# Reshaping a nanobody interface against a four-helix bundle protein

Target, a four-helix bundle protein from Flavobacteriia: MNVYRSTEAIRDLLDIAEIYSDRCYYRGFPREGDEFLSIARRIYNRFEEVSKGNRQNETRAWSALHHTLSRCERRADHLRKLQIIDKEELLFIRECMEEVHKYIRRYFAKRDAPDWRRGA

Starting binder, a nanobody (VHH): QVQLQESGGGLVQAGGSLRLSCAASGGTSSIKTMGWFRQAPGKEREFVAASPKYVSYTYYADSVRGRFTISRDNAKNTVYLEMNSLKPEDTAVYYCAASRRIKGVSRRPSDVDFWGQGTQVTVSS

Predicted structure:
Amino acid sequence: MNVYRSTEAIRDLLDIAEIYSDRCYYRGFPREGDEFLSIARRIYNRFEEVSKGNRQNETRAWSALHHTLSRCERRADHLRKLQIIDKEELLFIRECMEEVHKYIRRYFAKRDAPDWRRGA
Amino acid sequence: QVQLQESGGGLVQAGGSLRLSCAASGGTSSIKTMGWFRQAPGKEREFVAASPKYVSYTYYADSVRGRFTISRDNAKNTVYLEMNSLKPEDTAVYYCAASRRIKGVSRRPSDVDFWGQGTQVTVSS
């Protein structure tokens, strides 16, 4: 699995979440800024958990990461609706999210493969 | 390895204008921010301006705000610095700077991953 791309995407998401949270405060939407930054930090923490290779409750850990990504996508769409971010900024958030989604999909594809060692 | 090449420096009279360019090559997909530092004789290298990729913000040192404009051409991996209303205290070697972090070229030289060789800007009275 290419974890470097997902790790880089999450690092970028954290950086822009700090920037966009500051913009939210300036524009009078501090709650929305706090929520977006909190969700970005939670994605980082859940990704760290699954990346360490802990196999106990593995399906639950990956499902929790996927759920948190969905919440992040909805919050990013809300920032766009409020015009706090522009179309290109939303696209970049989605690209970061897509790198993490690719990592999740590769995990489930290996789990569900008839012979995961041959189909790797 | 990322390589940065500056151009556009020179001698100009106070009140004049210059445009600096910095083209990046080699491994440029790892670059998240480009910007400029400067170093006057006998002084430490100081931040001038930065343009993070993927964010519509630009950042300026207080001493240049309103006079300098940074812009970026992502297709060419090039950053520009338009310097207007130049003053003798703007005289310095200007260094192109790049980082693998969106927030990496904003304050300290230690946050910079890649440096250019520098281009001299001299502003005469």

The site lay mainly on the target's helices. The acidic Glu8, Asp12, Asp15 and Glu18 ran alongside Arg11, while Ile16, Ile19, Tyr20 and Phe92 offered hydrophobic surface. Arg23, Arg27, Glu89 and the loop residue Ile84 completed the site. The nanobody approached with all three binding loops, CDR1 to CDR3. Residues are numbered sequentially along each chain, without an antibody numbering scheme.

All structures and effects came from comparing computer predictions of the interface, and none was measured. Each step applied one or more swaps to the reference, the best design up to that point.

## Step 1: Y54F

The Y54F swap in CDR2 left predicted affinity about the same. Binder Tyr54 had rested against target Phe92, and phenylalanine did likewise, suggesting that the hydroxyl added little in this setting. The starting design remained the reference.

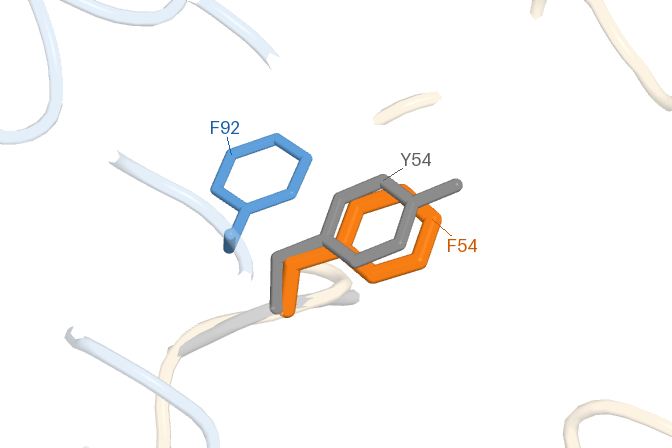
Y54F beside target Phe92, with the old side chain in gray, the new one in orange and the target residue in blue. Each close-up shows one of several predicted models, with close polar atoms joined by dashes; the discussion ignores those that don't recur across predictions.

## Step 2: K32Y

With K32Y in CDR1, the modelled interaction got weaker. Binder Lys32 had formed salt bridges with target Glu8 and Asp12, despite the like charge of nearby Arg11. The tyrosine variant could not be placed reliably, but a neutral ring cannot supply that charge pairing, which probably explains the loss. Lysine stayed.

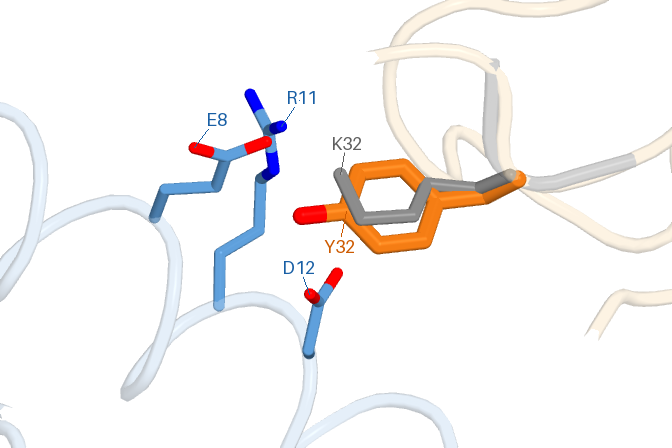
K32Y laid onto the earlier design's pose, with target Glu8, Arg11 and Asp12.

## Step 3: Y54L

Y54L lowered predicted affinity and was discarded. Leucine is hydrophobic, but it lacks the flat ring that both tyrosine and phenylalanine had presented to target Phe92. The variant's binding geometry was uncertain, so a preference for a ring here is an inference.

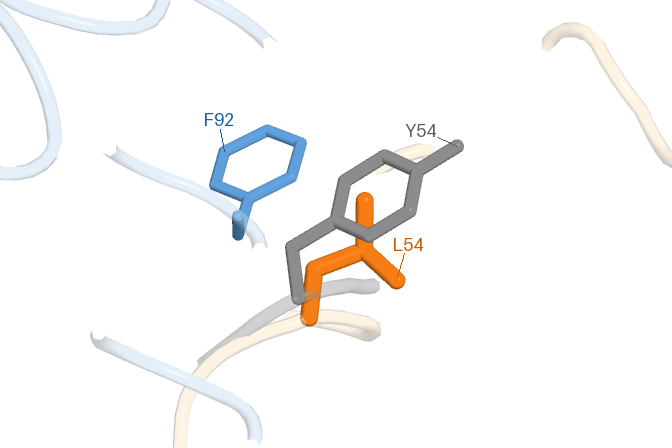
Y54L next to target Phe92.

## Step 4: V55Y

After V55Y in CDR2, predicted affinity fell. The compact binder Val55 had sat against target Ile19, whereas no dependable arrangement emerged for tyrosine. The much larger side chain may not have fitted the space available, and valine was retained.

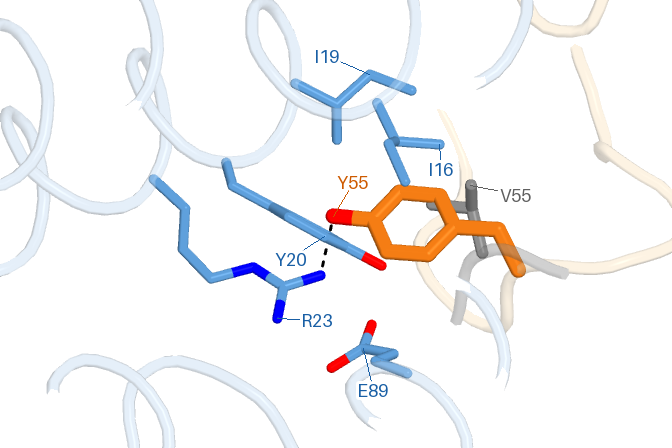
V55Y among target Ile16, Ile19, Tyr20, Arg23 and Glu89.

## Step 5: R101W/I102V

The CDR3 pair R101W/I102V weakened the modelled interaction and was dropped. Binder Arg101 had lain along target Arg11 and formed a salt bridge with Asp15. Binder Ile102 had nestled among target Asp12, Asp15, Ile16 and Phe92. The variant's placement was unresolved, and the lost charge, the bulk of tryptophan or the shorter reach of valine could each have contributed.

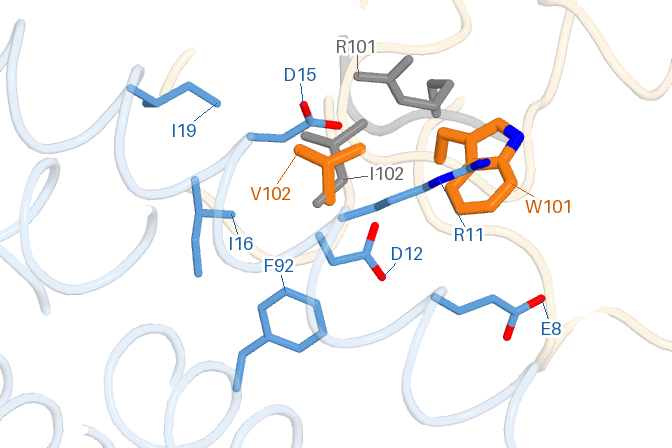
R101W/I102V with target residues including Arg11, Asp12, Asp15, Ile16 and Phe92.

## Step 6: S56R

With S56R in CDR2, predicted affinity rose. Binder Ser56 had hydrogen-bonded to target Glu89 through both side chain and backbone. Arginine kept the backbone bond, added another to target Arg23 and reached target Asp86 to form a salt bridge. Next door, binder Val55 gained contact with target Ile16. The longer, charged side chain and the extra packing plausibly outweighed the lost hydroxyl bond. This design became the reference.

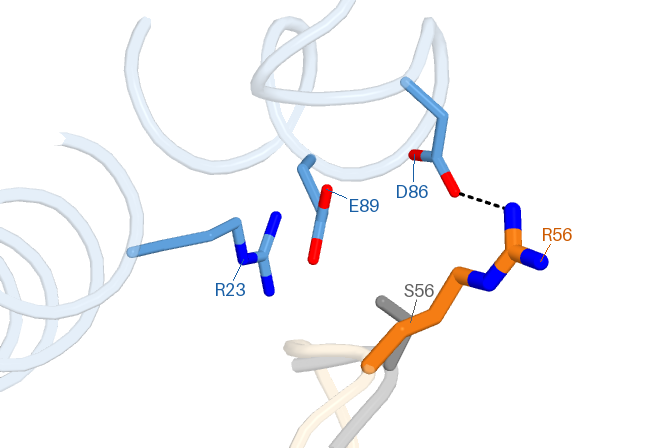
S56R with target Arg23, Asp86 and Glu89.

## Step 7: K32I

K32I decreased predicted affinity sharply and was rejected. Isoleucine cannot reproduce the salt bridges from binder Lys32 to target Glu8 and Asp12, and the model found no trustworthy position for the variant. An aromatic and an aliphatic replacement had now both fared poorly, pointing to a need for positive charge opposite these acids.

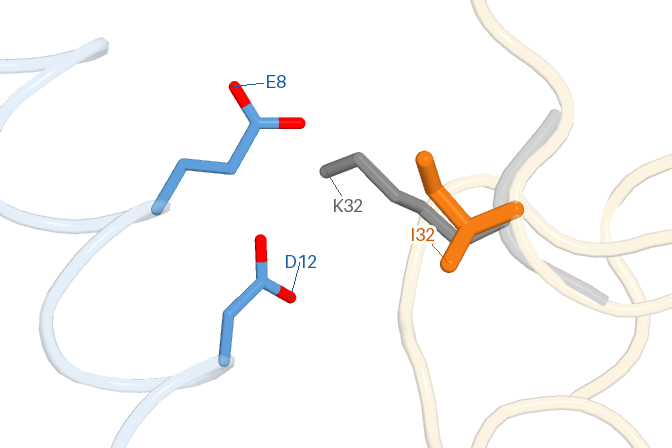
K32I superimposed on the earlier design's pose, with target Glu8 and Asp12.

## Step 8: Y54G/Y59L

The modelled interaction got weaker with Y54G/Y59L in CDR2. Binder Tyr54 had leaned on target Phe92, but glycine only grazed that residue, Tyr20 and Glu89. Binder Tyr59 had met target Ile19, while leucine made no lasting contact. Binder Val55 also lost target Ile16, although binder Arg56 gained a salt bridge to target Glu88. Lost packing probably dominated, but the cost cannot be divided between the swaps. Neither was kept.

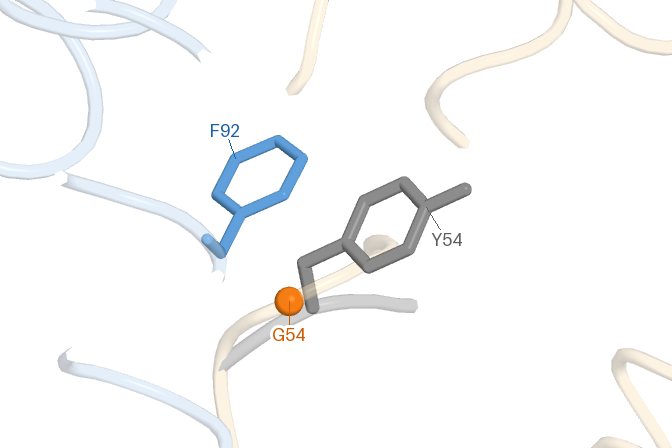
Y54G beside target Phe92.

## Step 9: R100H

R100H in CDR3 made no appreciable difference to predicted affinity, and the reference stood. Binder Arg100 had merely brushed target Glu8 and Asp12, and histidine made similarly faint contact with target Arg11. Being near acidic residues had apparently not made this arginine important.

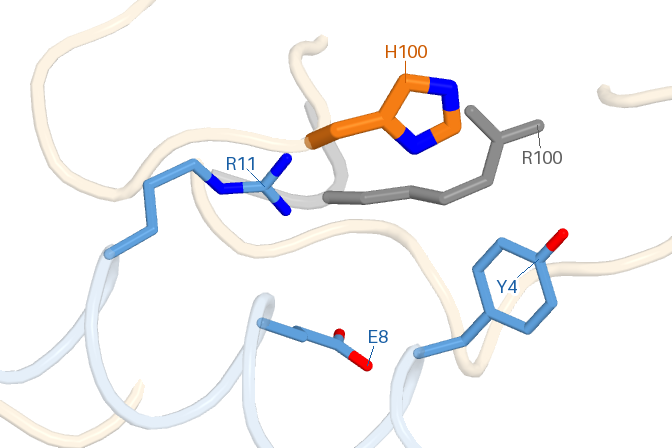
R100H near target Tyr4, Glu8 and Arg11.

## Step 10: Y54N/V55G

Following Y54N/V55G, predicted affinity fell steeply. The swaps removed both the ring that met target Phe92 and the valine that, in this reference, lay against target Ile16 and Tyr20. The resulting complex was too uncertain to interpret, but a small amide and a glycine would offer little to cover that hydrophobic surface. The pair was set aside.

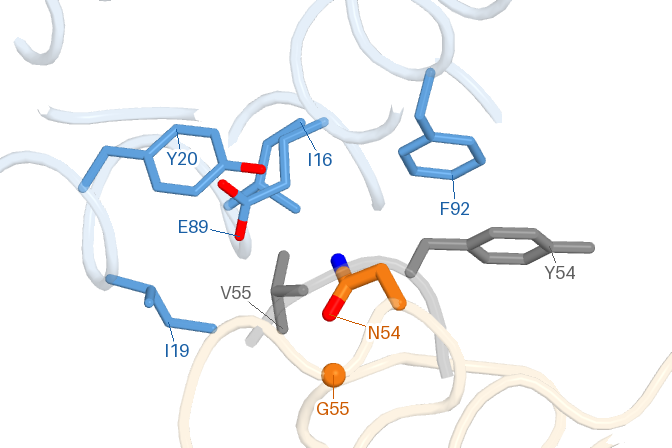
Y54N/V55G laid onto the earlier design's pose, with target Ile16, Ile19, Tyr20, Glu89 and Phe92.

## Step 11: K103Y

K103Y in CDR3 made the modelled interaction much weaker. Binder Lys103 had rested on target Asp15, bonded to it through the backbone and formed a salt bridge with target Glu18. Tyrosine gave no reliable binding geometry. Losing the charge pair was a likely cause, perhaps compounded by putting a rigid ring in place of a flexible chain. Lysine was retained.

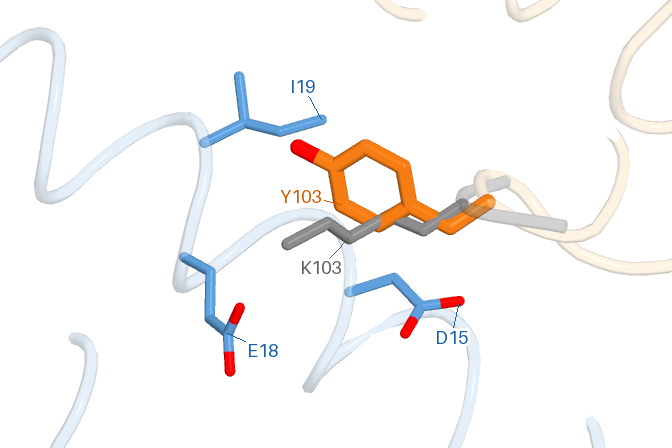
K103Y with target Asp15, Glu18 and Ile19.

## Step 12: Y57E

Y57E in CDR2 made the modelled interaction much stronger. Binder Tyr57 had lain against target Ile19, and glutamate preserved that contact while adding a salt bridge to target Arg23. Binder Tyr54 gained a backbone hydrogen bond to target Tyr20, while binder Arg56 lost its own to target Arg23.

Glutamate probably suited this spot because its methylene groups can touch a hydrophobic neighbour while its carboxylate pairs with arginine. Any repulsion from nearby target Glu89 was apparently outweighed. The variant became the reference.

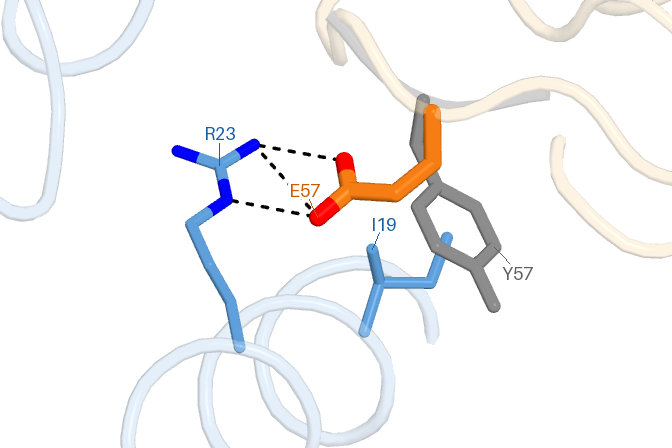
Y57E with target Ile19 and Arg23.

## Step 13: V55N/E57Q

With V55N/E57Q, predicted affinity decreased greatly. Asparagine put a polar amide where binder Val55 had fitted against target Ile16, Ile19 and Tyr20. Glutamine kept the shape of binder Glu57 but removed the charge that paired with target Arg23. Either change could have been costly, and the variant could not be positioned with confidence. Both were discarded.

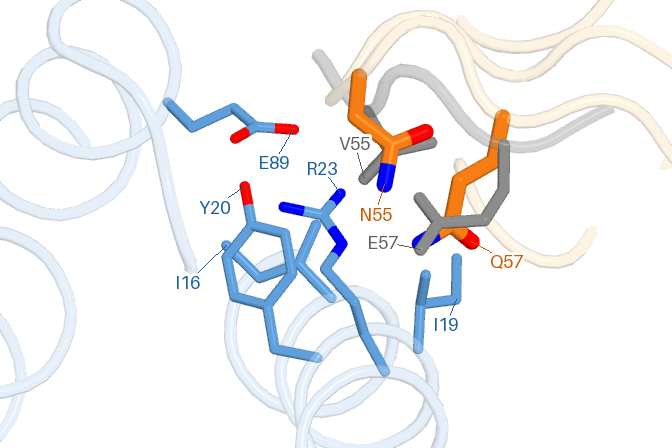
V55N/E57Q superimposed on the earlier design's pose, with target Ile16, Ile19, Tyr20, Arg23 and Glu89.

## Step 14: T33A/Y54H

The T33A/Y54H pair increased predicted affinity. Neither threonine nor alanine at binder position 33, in CDR1, touched the target consistently. Binder His54 kept an aromatic ring against target Phe92 but lacked the backbone hydrogen bond to target Tyr20. These contacts do not explain the gain, and neither swap can be credited alone. Both were carried into the new reference.

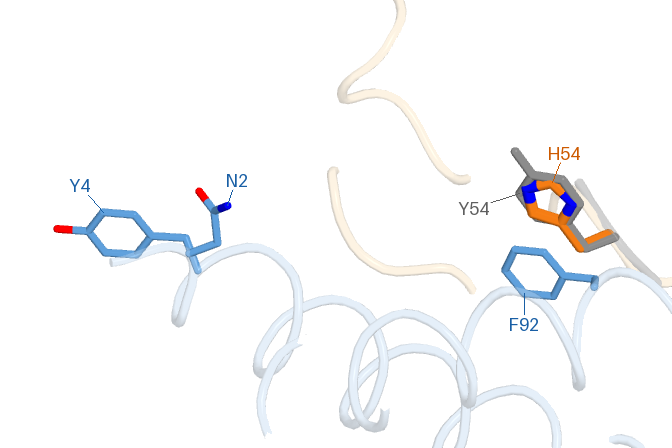
Y54H with target Asn2, Tyr4 and Phe92.

## Step 15: V55T/R56Q

After V55T/R56Q, predicted affinity was essentially unchanged. Binder Thr55, similar in shape to valine, kept contact with target Ile19, gave up Ile16 and Tyr20, and hydrogen-bonded to Arg23.

In the reference, binder Arg56 had bonded to the backbone of target Ile84 while sitting near the like charges of target Arg23 and Arg27. Glutamine removed that charge, lay against target Arg23 and Glu89, and hydrogen-bonded to Asp86 and Glu89, with the backbone bond to Glu89 intact. Polar gains may have balanced the lost hydrophobic contact. The reference stayed as it was.

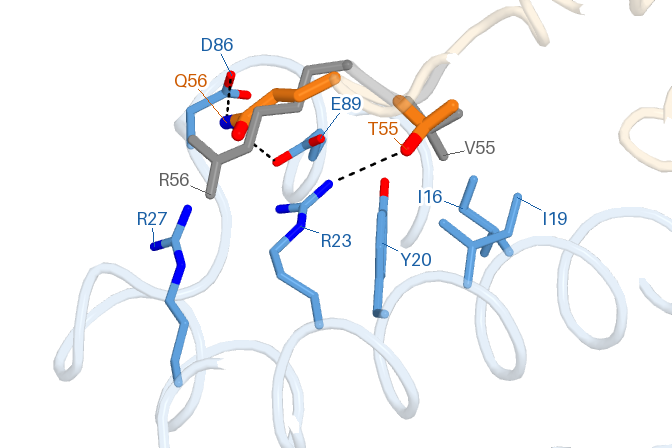
V55T/R56Q among target Ile16, Ile19, Tyr20, Arg23, Arg27, Asp86 and Glu89.

## Step 16: I102Y

I102Y caused a large fall in predicted affinity and was rejected. Like isoleucine, tyrosine touched target Asp12, Asp15, Ile16 and Phe92, but its backbone no longer hydrogen-bonded to Asp15. Neighbouring binder Lys103 also lost its backbone bond to target Asp15 and its packing against Asp15 and Ile19. The larger ring probably displaced this stretch of CDR3, showing how a swap can keep its own partners yet disturb a neighbour's.

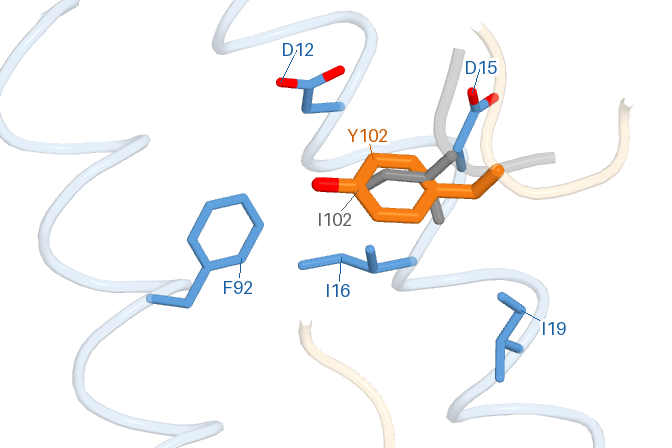
I102Y with target Asp12, Asp15, Ile16, Ile19 and Phe92.

## Step 17: R100Y

With R100Y, the modelled interaction held about level, and the swap was not adopted. Binder Arg100 had no persistent target contact in this reference, and tyrosine only skimmed target Asp12. As with histidine earlier, the position seemed too peripheral to matter much.

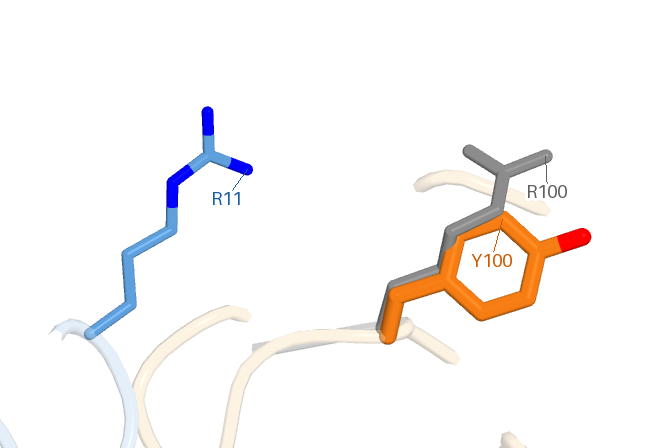
R100Y near target Arg11.

## Step 18: V55D

V55D decreased predicted affinity. Aspartate formed a salt bridge with target Arg23, but gave up valine's packing against target Ile16, Ile19 and Tyr20 and sat near the like charge of Glu89. Binder Glu57 lost contact with target Ile19, and binder Lys103 lost its backbone bond to target Asp15.

There were compensations, as binder Arg56 settled against target Glu89 and binder Glu57 no longer lay close to that acid. Even so, the new charge pair apparently could not repay the lost hydrophobic fit. Valine stayed.

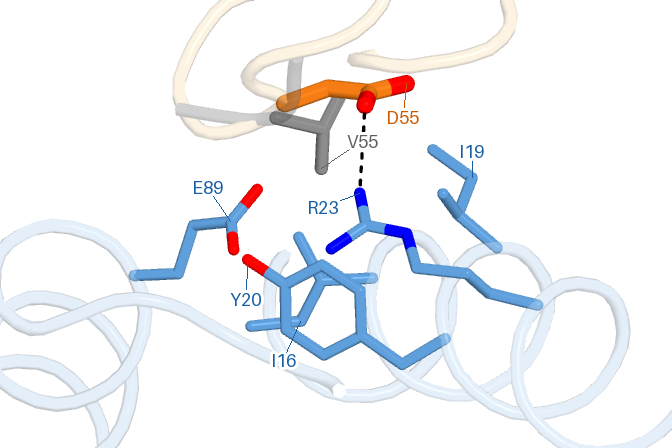
V55D among target Ile16, Ile19, Tyr20, Arg23 and Glu89.

## The resulting design: T33A/Y54H/S56R/Y57E

The best design overall was the reference established in step 14. Its interface was modelled with confidence, and its predicted affinity was far higher than at the start.

Final sequence: QVQLQESGGGLVQAGGSLRLSCAASGGTSSIKAMGWFRQAPGKEREFVAASPKHVRETYYADSVRGRFTISRDNAKNTVYLEMNSLKPEDTAVYYCAASRRIKGVSRRPSDVDFWGQGTQVTVSS

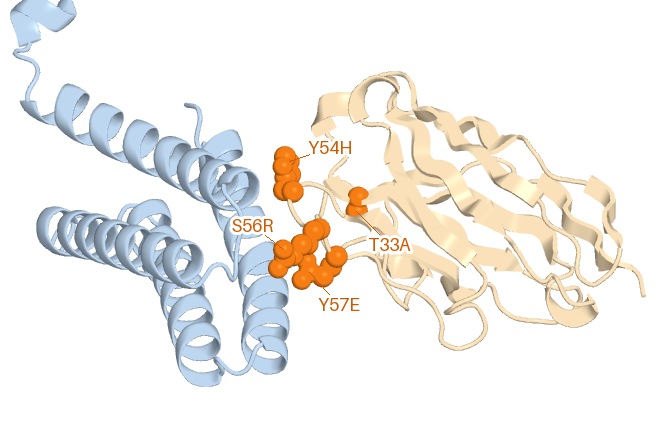
The whole final complex, with the target in pale blue, the binder in pale orange and the side chains that differ from the start as orange spheres.

## What this target wants from a binder

Along the target's acidic stretch, the predictions favored positive side chains: binder Lys32 opposite target Glu8 and Asp12, and binder Lys103 opposite target Glu18. Binder Arg101 paired with target Asp15, though it was never changed alone. Near target Arg23, they favored glutamate at binder position 57, which gave the clearest single gain and added a salt bridge while keeping contact with target Ile19.

On the hydrophobic surface, they favored an aromatic ring at binder position 54 against target Phe92, a compact branched residue at 55 and isoleucine at 102. At binder position 56, arginine was preferred to serine, and glutamine was tolerated together with Thr55. Binder position 100 accepted both replacements tried, while the contribution of Ala33 remained unresolved.

The predictions argued against replacing the paired lysines with neutral residues, removing the ring at 54, placing bulky tyrosine at 55 or 102, and trading the hydrophobic fit at 55 for a negative charge.